# Substitutions in a minibinder against an archaeal OB domain-containing protein

The target was an OB domain-containing protein from Archaea, possibly represented here by a single domain.

Target sequence: MTENSQLASKKVHVEKIVTGEYVESEGYGVLRVSDGSKISRVRILGTVVDRYVSNDGEYSSITLDDATETIRAKAFKKRADTLAKLEIGDIADVTGSVREYDGEIYINSFAVQKISDPNFELLRKVELSQQVELQSSEDKPEKLHEDVEALILKTISEVGSDGASLDDLTSVLNDLDYNDILEAVKSLLHKGDLYEPKRGVFKQV

Starting binder sequence: MRRSARERREEIEREVEAFEREFEEAFEGLLERLERAGVGDPRLIELLRVEYREILRHRLRIKLAALERQ

Every structure and outcome below came from computer prediction, and none was measured in the laboratory.

## 1. Positions 27 and 30

The first mutant changed the binder's first helix, with F to L at position 27 and L to F at position 30. Predicted binding was greatly reduced. F27 had rested against target L122 and L30 against target N119, but the mutant could not be placed reliably. Both substitutions were hydrophobic, so a poorer fit in size or shape was a plausible cause. The starting design remained the current lead.

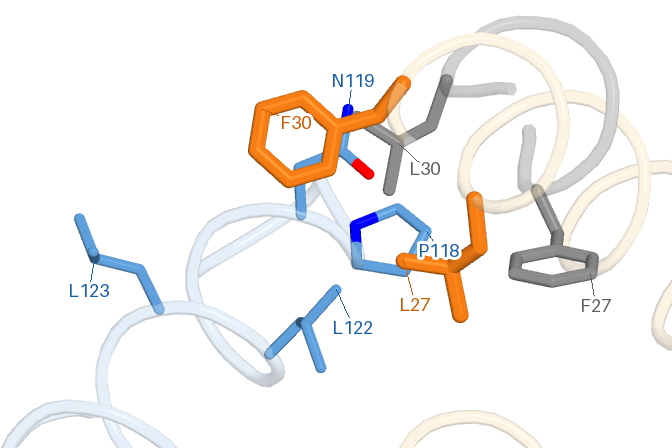
L30F and F27L near target P118, N119, L122 and L123, with old side chains in gray, new ones in orange and target residues in blue. Here and below, any dashes link polar atoms that lie close in one sampled model; the discussion ignores those that don't recur across predictions.

## 2. Positions 53 and 59

With R to A at position 53 and R to P at position 59, both in the second helix, the modelled interaction got much weaker. R53 had formed a salt bridge with target E196, while R59 had formed one with target E121 and touched I91. Neither replacement carried a charge, and proline also tends to break helices. No dependable complex emerged, and both arginines stayed.

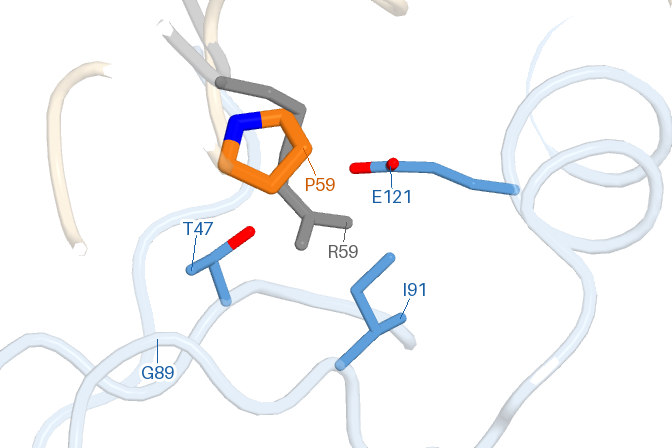
R59P with target T47, G89, I91 and E121.

## 3. Positions 23 and 51

Combining F to W at position 23 with E to R at position 51 made the binder less likely to bind, by the model. F23 had lain against target P118, and E51 had made salt bridges with target K125 and K186. Arginine may have been repelled by those lysines, or tryptophan may have been too bulky, but the mutant's placement was too uncertain to tell. It was discarded.

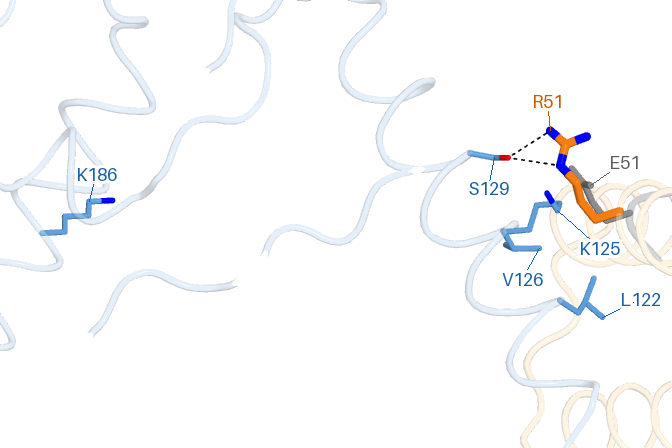
E51R with target L122, K125, V126, S129 and K186.

## 4. Positions 51 and 66

This mutant carried E to N at position 51 and A to L at position 66, and predicted binding was improved. N51 gave up glutamate's salt bridges and sat against target K125 and V126. At the far end of the second helix, L66 made nonpolar contact with target I88, a loop residue that alanine had only grazed.

The binder also shifted. Its L47 reached target V126 and its E54 formed a salt bridge with K125, while its H58 lost close packing against D65. The gain could have come from either substitution or from the new seating they produced together. This mutant became the current lead.

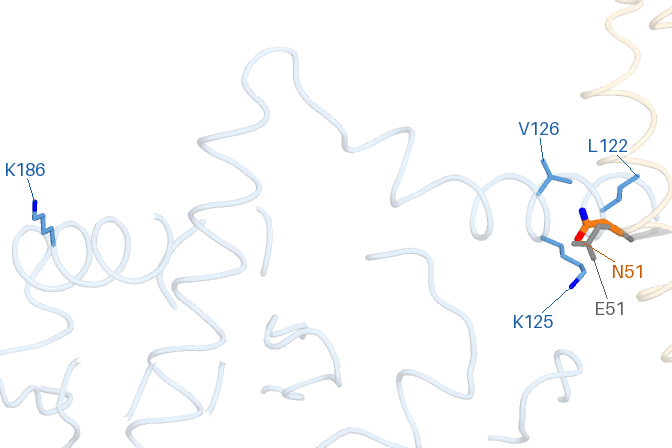
E51N with target L122, K125, V126 and K186.

## 5. Positions 22 and 44

Introducing E to R at position 22 and L to R at position 44 weakened the modelled interaction. Neither binder position touched the target consistently, before or after, so the contacts did not explain the result. The current lead was retained.

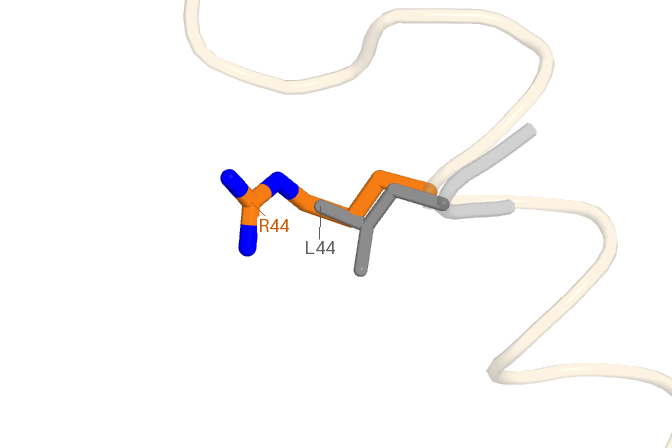
L44R, with no target residue close enough to be drawn.

## 6. Positions 55 and 59

Next came I to V at position 55 and R to A at position 59. Predicted binding fell sharply. I55 had nestled against E121, L122 and K125 on the target's helix. R59 had linked that helix to the target's strands, pairing with E121, hydrogen bonding to T47 and touching I91. The shorter side chains probably could not span these gaps, although the model found no convincing arrangement to inspect. Neither was kept.

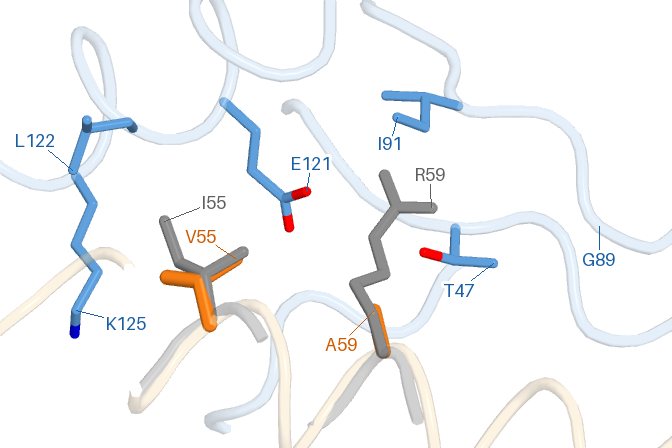
R59A and I55V laid onto the earlier design's pose, with target T47, G89, I91, E121, L122 and K125.

## 7. Positions 51 and 69

A mutant with N to S at position 51 and R to F at position 69 was far less likely to bind, by the model. The smaller S51 still met target K125 but no longer reached V126. R69 had donated a hydrogen bond to the backbone of target V49, which a phenylalanine side chain cannot do, and F69 found no lasting partner. Binder R59 also lost its hydrogen bond to target T47. Any of these losses may have mattered, and the current lead stood.

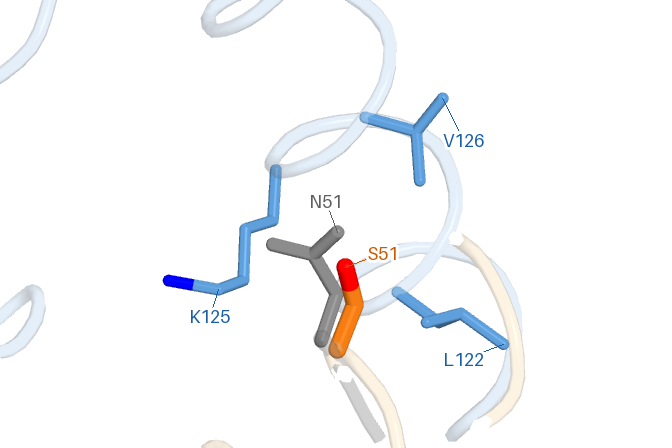
N51S with target L122, K125 and V126.

## 8. Positions 30 and 54

Changing L to Q at position 30 and E to D at position 54 greatly weakened the modelled interaction. L30 had covered target N119, and E54 had paired with target K125. Glutamine offered less nonpolar surface, while aspartate preserved the charge on a shorter side chain that is less suited to helices. With no trustworthy binding geometry, these explanations remained tentative. Both substitutions were dropped.

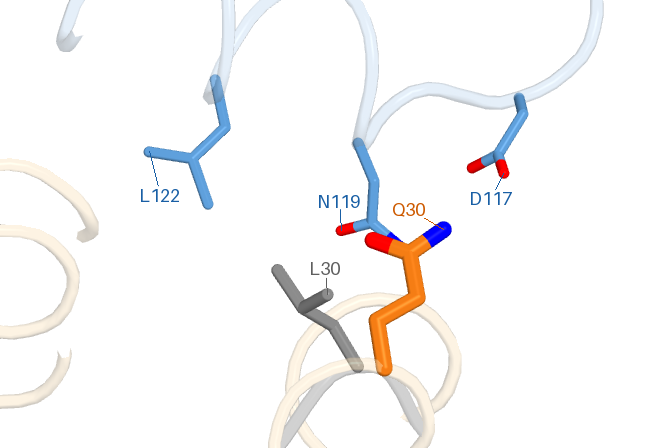
L30Q laid onto the earlier design's pose, with target D117, N119 and L122.

## 9. Positions 23 and 62

With F to Y at position 23 and I to L at position 62, the modelled interaction got stronger. Y23 preserved the ring contact with target P118, and its hydroxyl added a hydrogen bond to target E121. L62 stayed against the target's strand residues T47 and V49 but lost isoleucine's contact with D65. Binder H58 also lost a hydrogen bond to the backbone of target A67.

The new bond from Y23 was an appealing explanation, but leucine might also have fitted the strands better. Both substitutions entered the current lead.

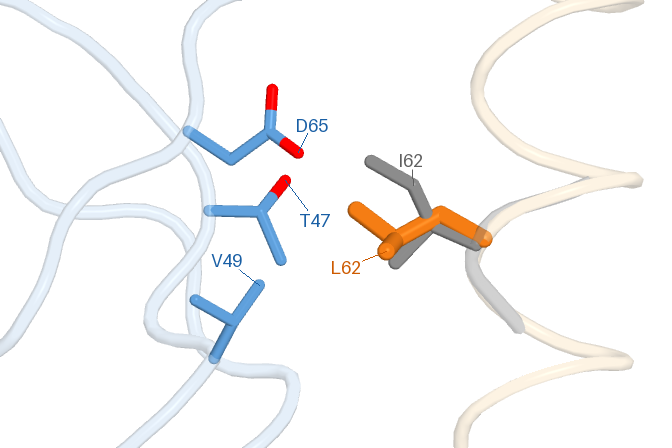
I62L with target T47, V49 and D65, the old binder laid onto the new pose.

## 10. Positions 33 and 44

Pairing R to A at position 33 with L to R at position 44 improved predicted binding. R33 had only brushed target D117 and N119, A33 made no regular contact, and position 44 stayed clear of the target. The contacts therefore gave no obvious reason for the gain. The same substitution at position 44 had accompanied a decline in mutant 5, with a different partner and background, so its own effect remained unknown. A33 and R44 were carried forward together.

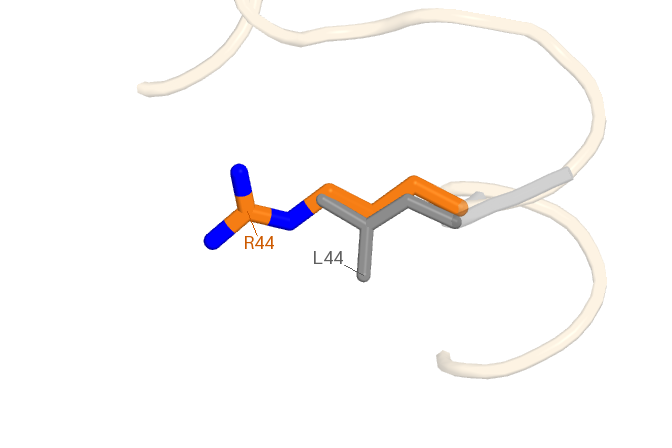
L44R, shown without target residues because none is near enough.

## 11. Positions 47 and 58

This mutant had L to Y at position 47 and H to Y at position 58, and it was less likely to bind, by the model. Y47 touched target V126, as leucine had. Y58 retained histidine's hydrogen bond to target D65 and contact with A67, and it also pressed against D65 and bonded to its backbone. The contacts did not account for the decline, a reminder that extra interactions need not make a better design. The current lead kept L47 and H58.

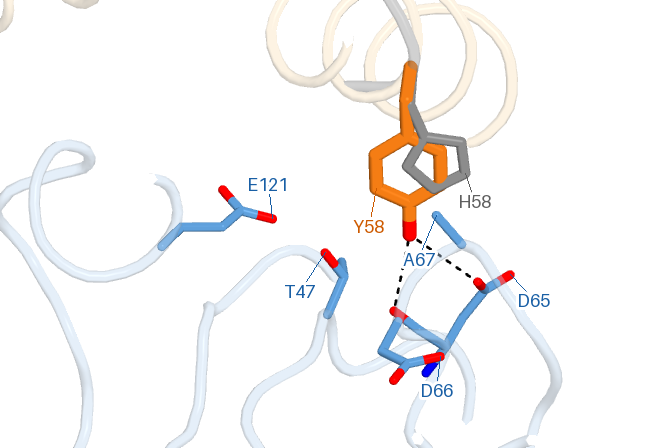
H58Y with target T47, D65, D66, A67 and E121, the old binder laid onto the new pose.

## 12. Positions 27 and 52

Substituting F to L at position 27 and Y to F at position 52 greatly reduced predicted binding. Where F27 had sat firmly on target L122, L27 only skimmed N119 and L122. F52 maintained tyrosine's contact with L122, but the binder moved and its L47 left target V126. Together with mutant 1, this suggested that leucine filled position 27 poorly, although it was never tested alone. The mutant was set aside.

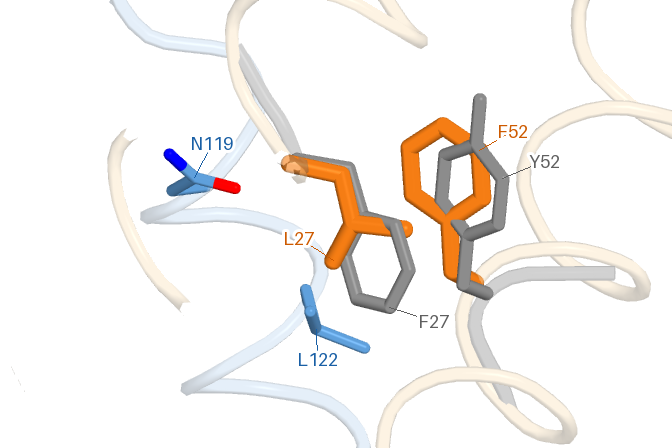
F27L and Y52F with target N119 and L122, the old binder laid onto the new pose.

## 13. Positions 23 and 58

After Y to L at position 23 and H to W at position 58, the binder was much less likely to bind, by the model, and its location became uncertain. Leucine lacked both the ring that had met target P118 and the hydroxyl that had bonded to E121. Tryptophan may have crowded the site beside target D65 and A67 where histidine had fitted. The current lead did not change.

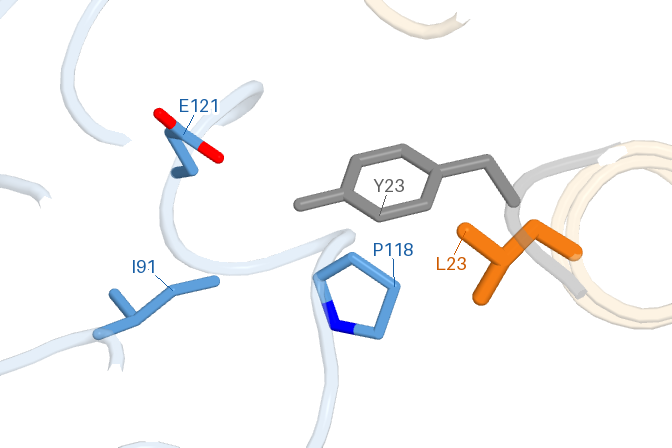
Y23L laid onto the earlier design's pose, with target I91, P118 and E121.

## 14. Positions 30 and 62

The modelled interaction got far weaker with L to Q at position 30 and L to S at position 62. The leucines had covered separate patches of the target, L30 at N119 and L62 at T47 and V49. Making both positions polar probably sacrificed burial at each patch, and no well-defined complex was predicted. Both leucines were retained.

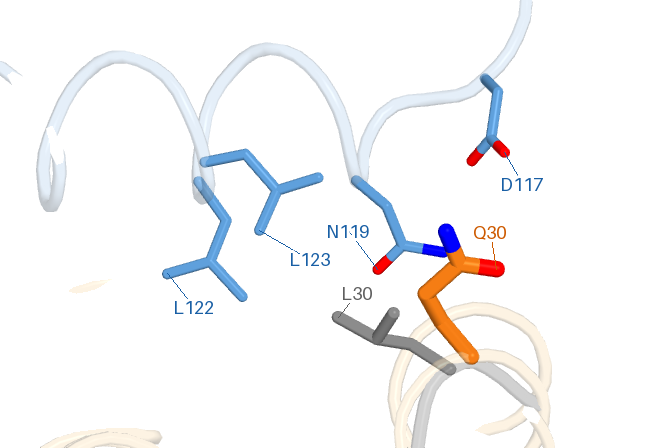
L30Q laid onto the earlier design's pose, with target D117, N119, L122 and L123.

## 15. Positions 47 and 58

With L to T at position 47 and H to K at position 58, predicted binding was greatly reduced. The shorter threonine hardly reached target V126. K58 still touched target A67 but lost histidine's hydrogen bond to D65, and formed no salt bridge despite the opposite charges. The binder shifted, and its R59 lost packing against target E121. Reach and geometry seemed to matter more than charge alone, and neither substitution was adopted.

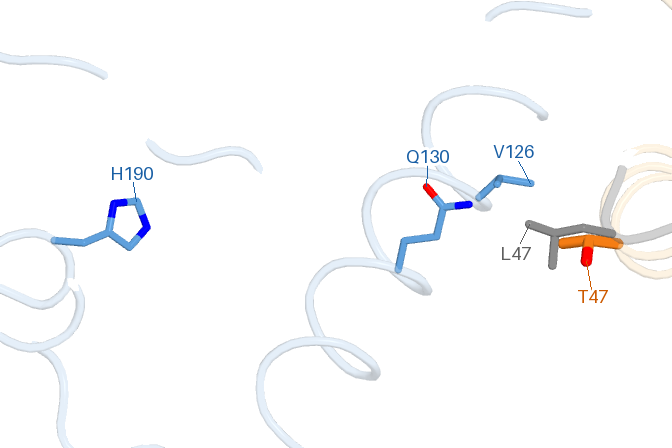
L47T with target V126, Q130 and H190.

## What the predictions favored

The best design was mutant 10, which was far more likely to bind, by the model, than the starting design and had a confidently predicted interface. It carried F to Y at position 23, R to A at 33, L to R at 44, E to N at 51, I to L at 62 and A to L at 66.

Final binder sequence: MRRSARERREEIEREVEAFEREYEEAFEGLLEALERAGVGDPRRIELLRVNYREILRHRLRLKLALLERQ

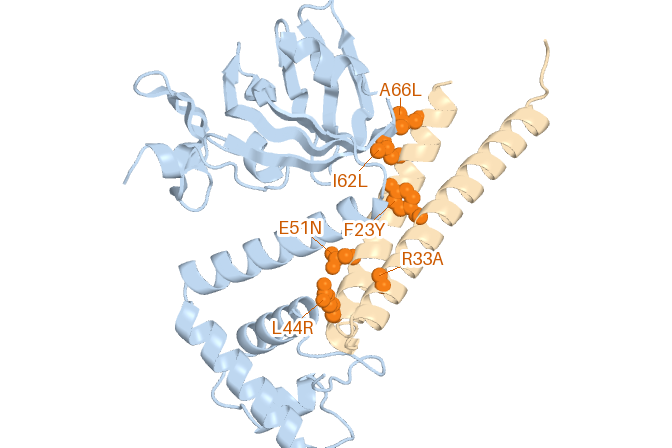
The whole final complex, with the target in pale blue, the binder in pale orange and side chains that differ from the start as orange spheres.

Because substitutions came in pairs, preferences at single positions were inferences. Along the target's helix, the predictions favored a largely hydrophobic surface. Binder F27, L48, Y52 and I55 surrounded target L122, while L30 covered N119 and L47 met V126. Binder A26 touched target P118 and made a backbone hydrogen bond with N119. On the target's strands and loops, leucines suited binder position 62, against T47 and V49, and position 66, against I88.

The favored polar residues had the right reach for their partners. Binder Y23 combined a ring against target P118 with a hydrogen bond to E121, and R59 joined target E121 to T47. The neutral N51 lay against target K125 and V126, with E54 supplying the salt bridge to K125. The compact H58 hydrogen bonded to target D65.

The predictions argued against mutants that shortened side chains at binder positions 27, 47, 54, 55 or 59, made the leucines at 30 or 62 polar, or put proline in the second helix. Larger rings at 23, 30, 47 or 58, and arginine at 51 beside the target's lysines, also appeared only in mutants with weaker predicted binding.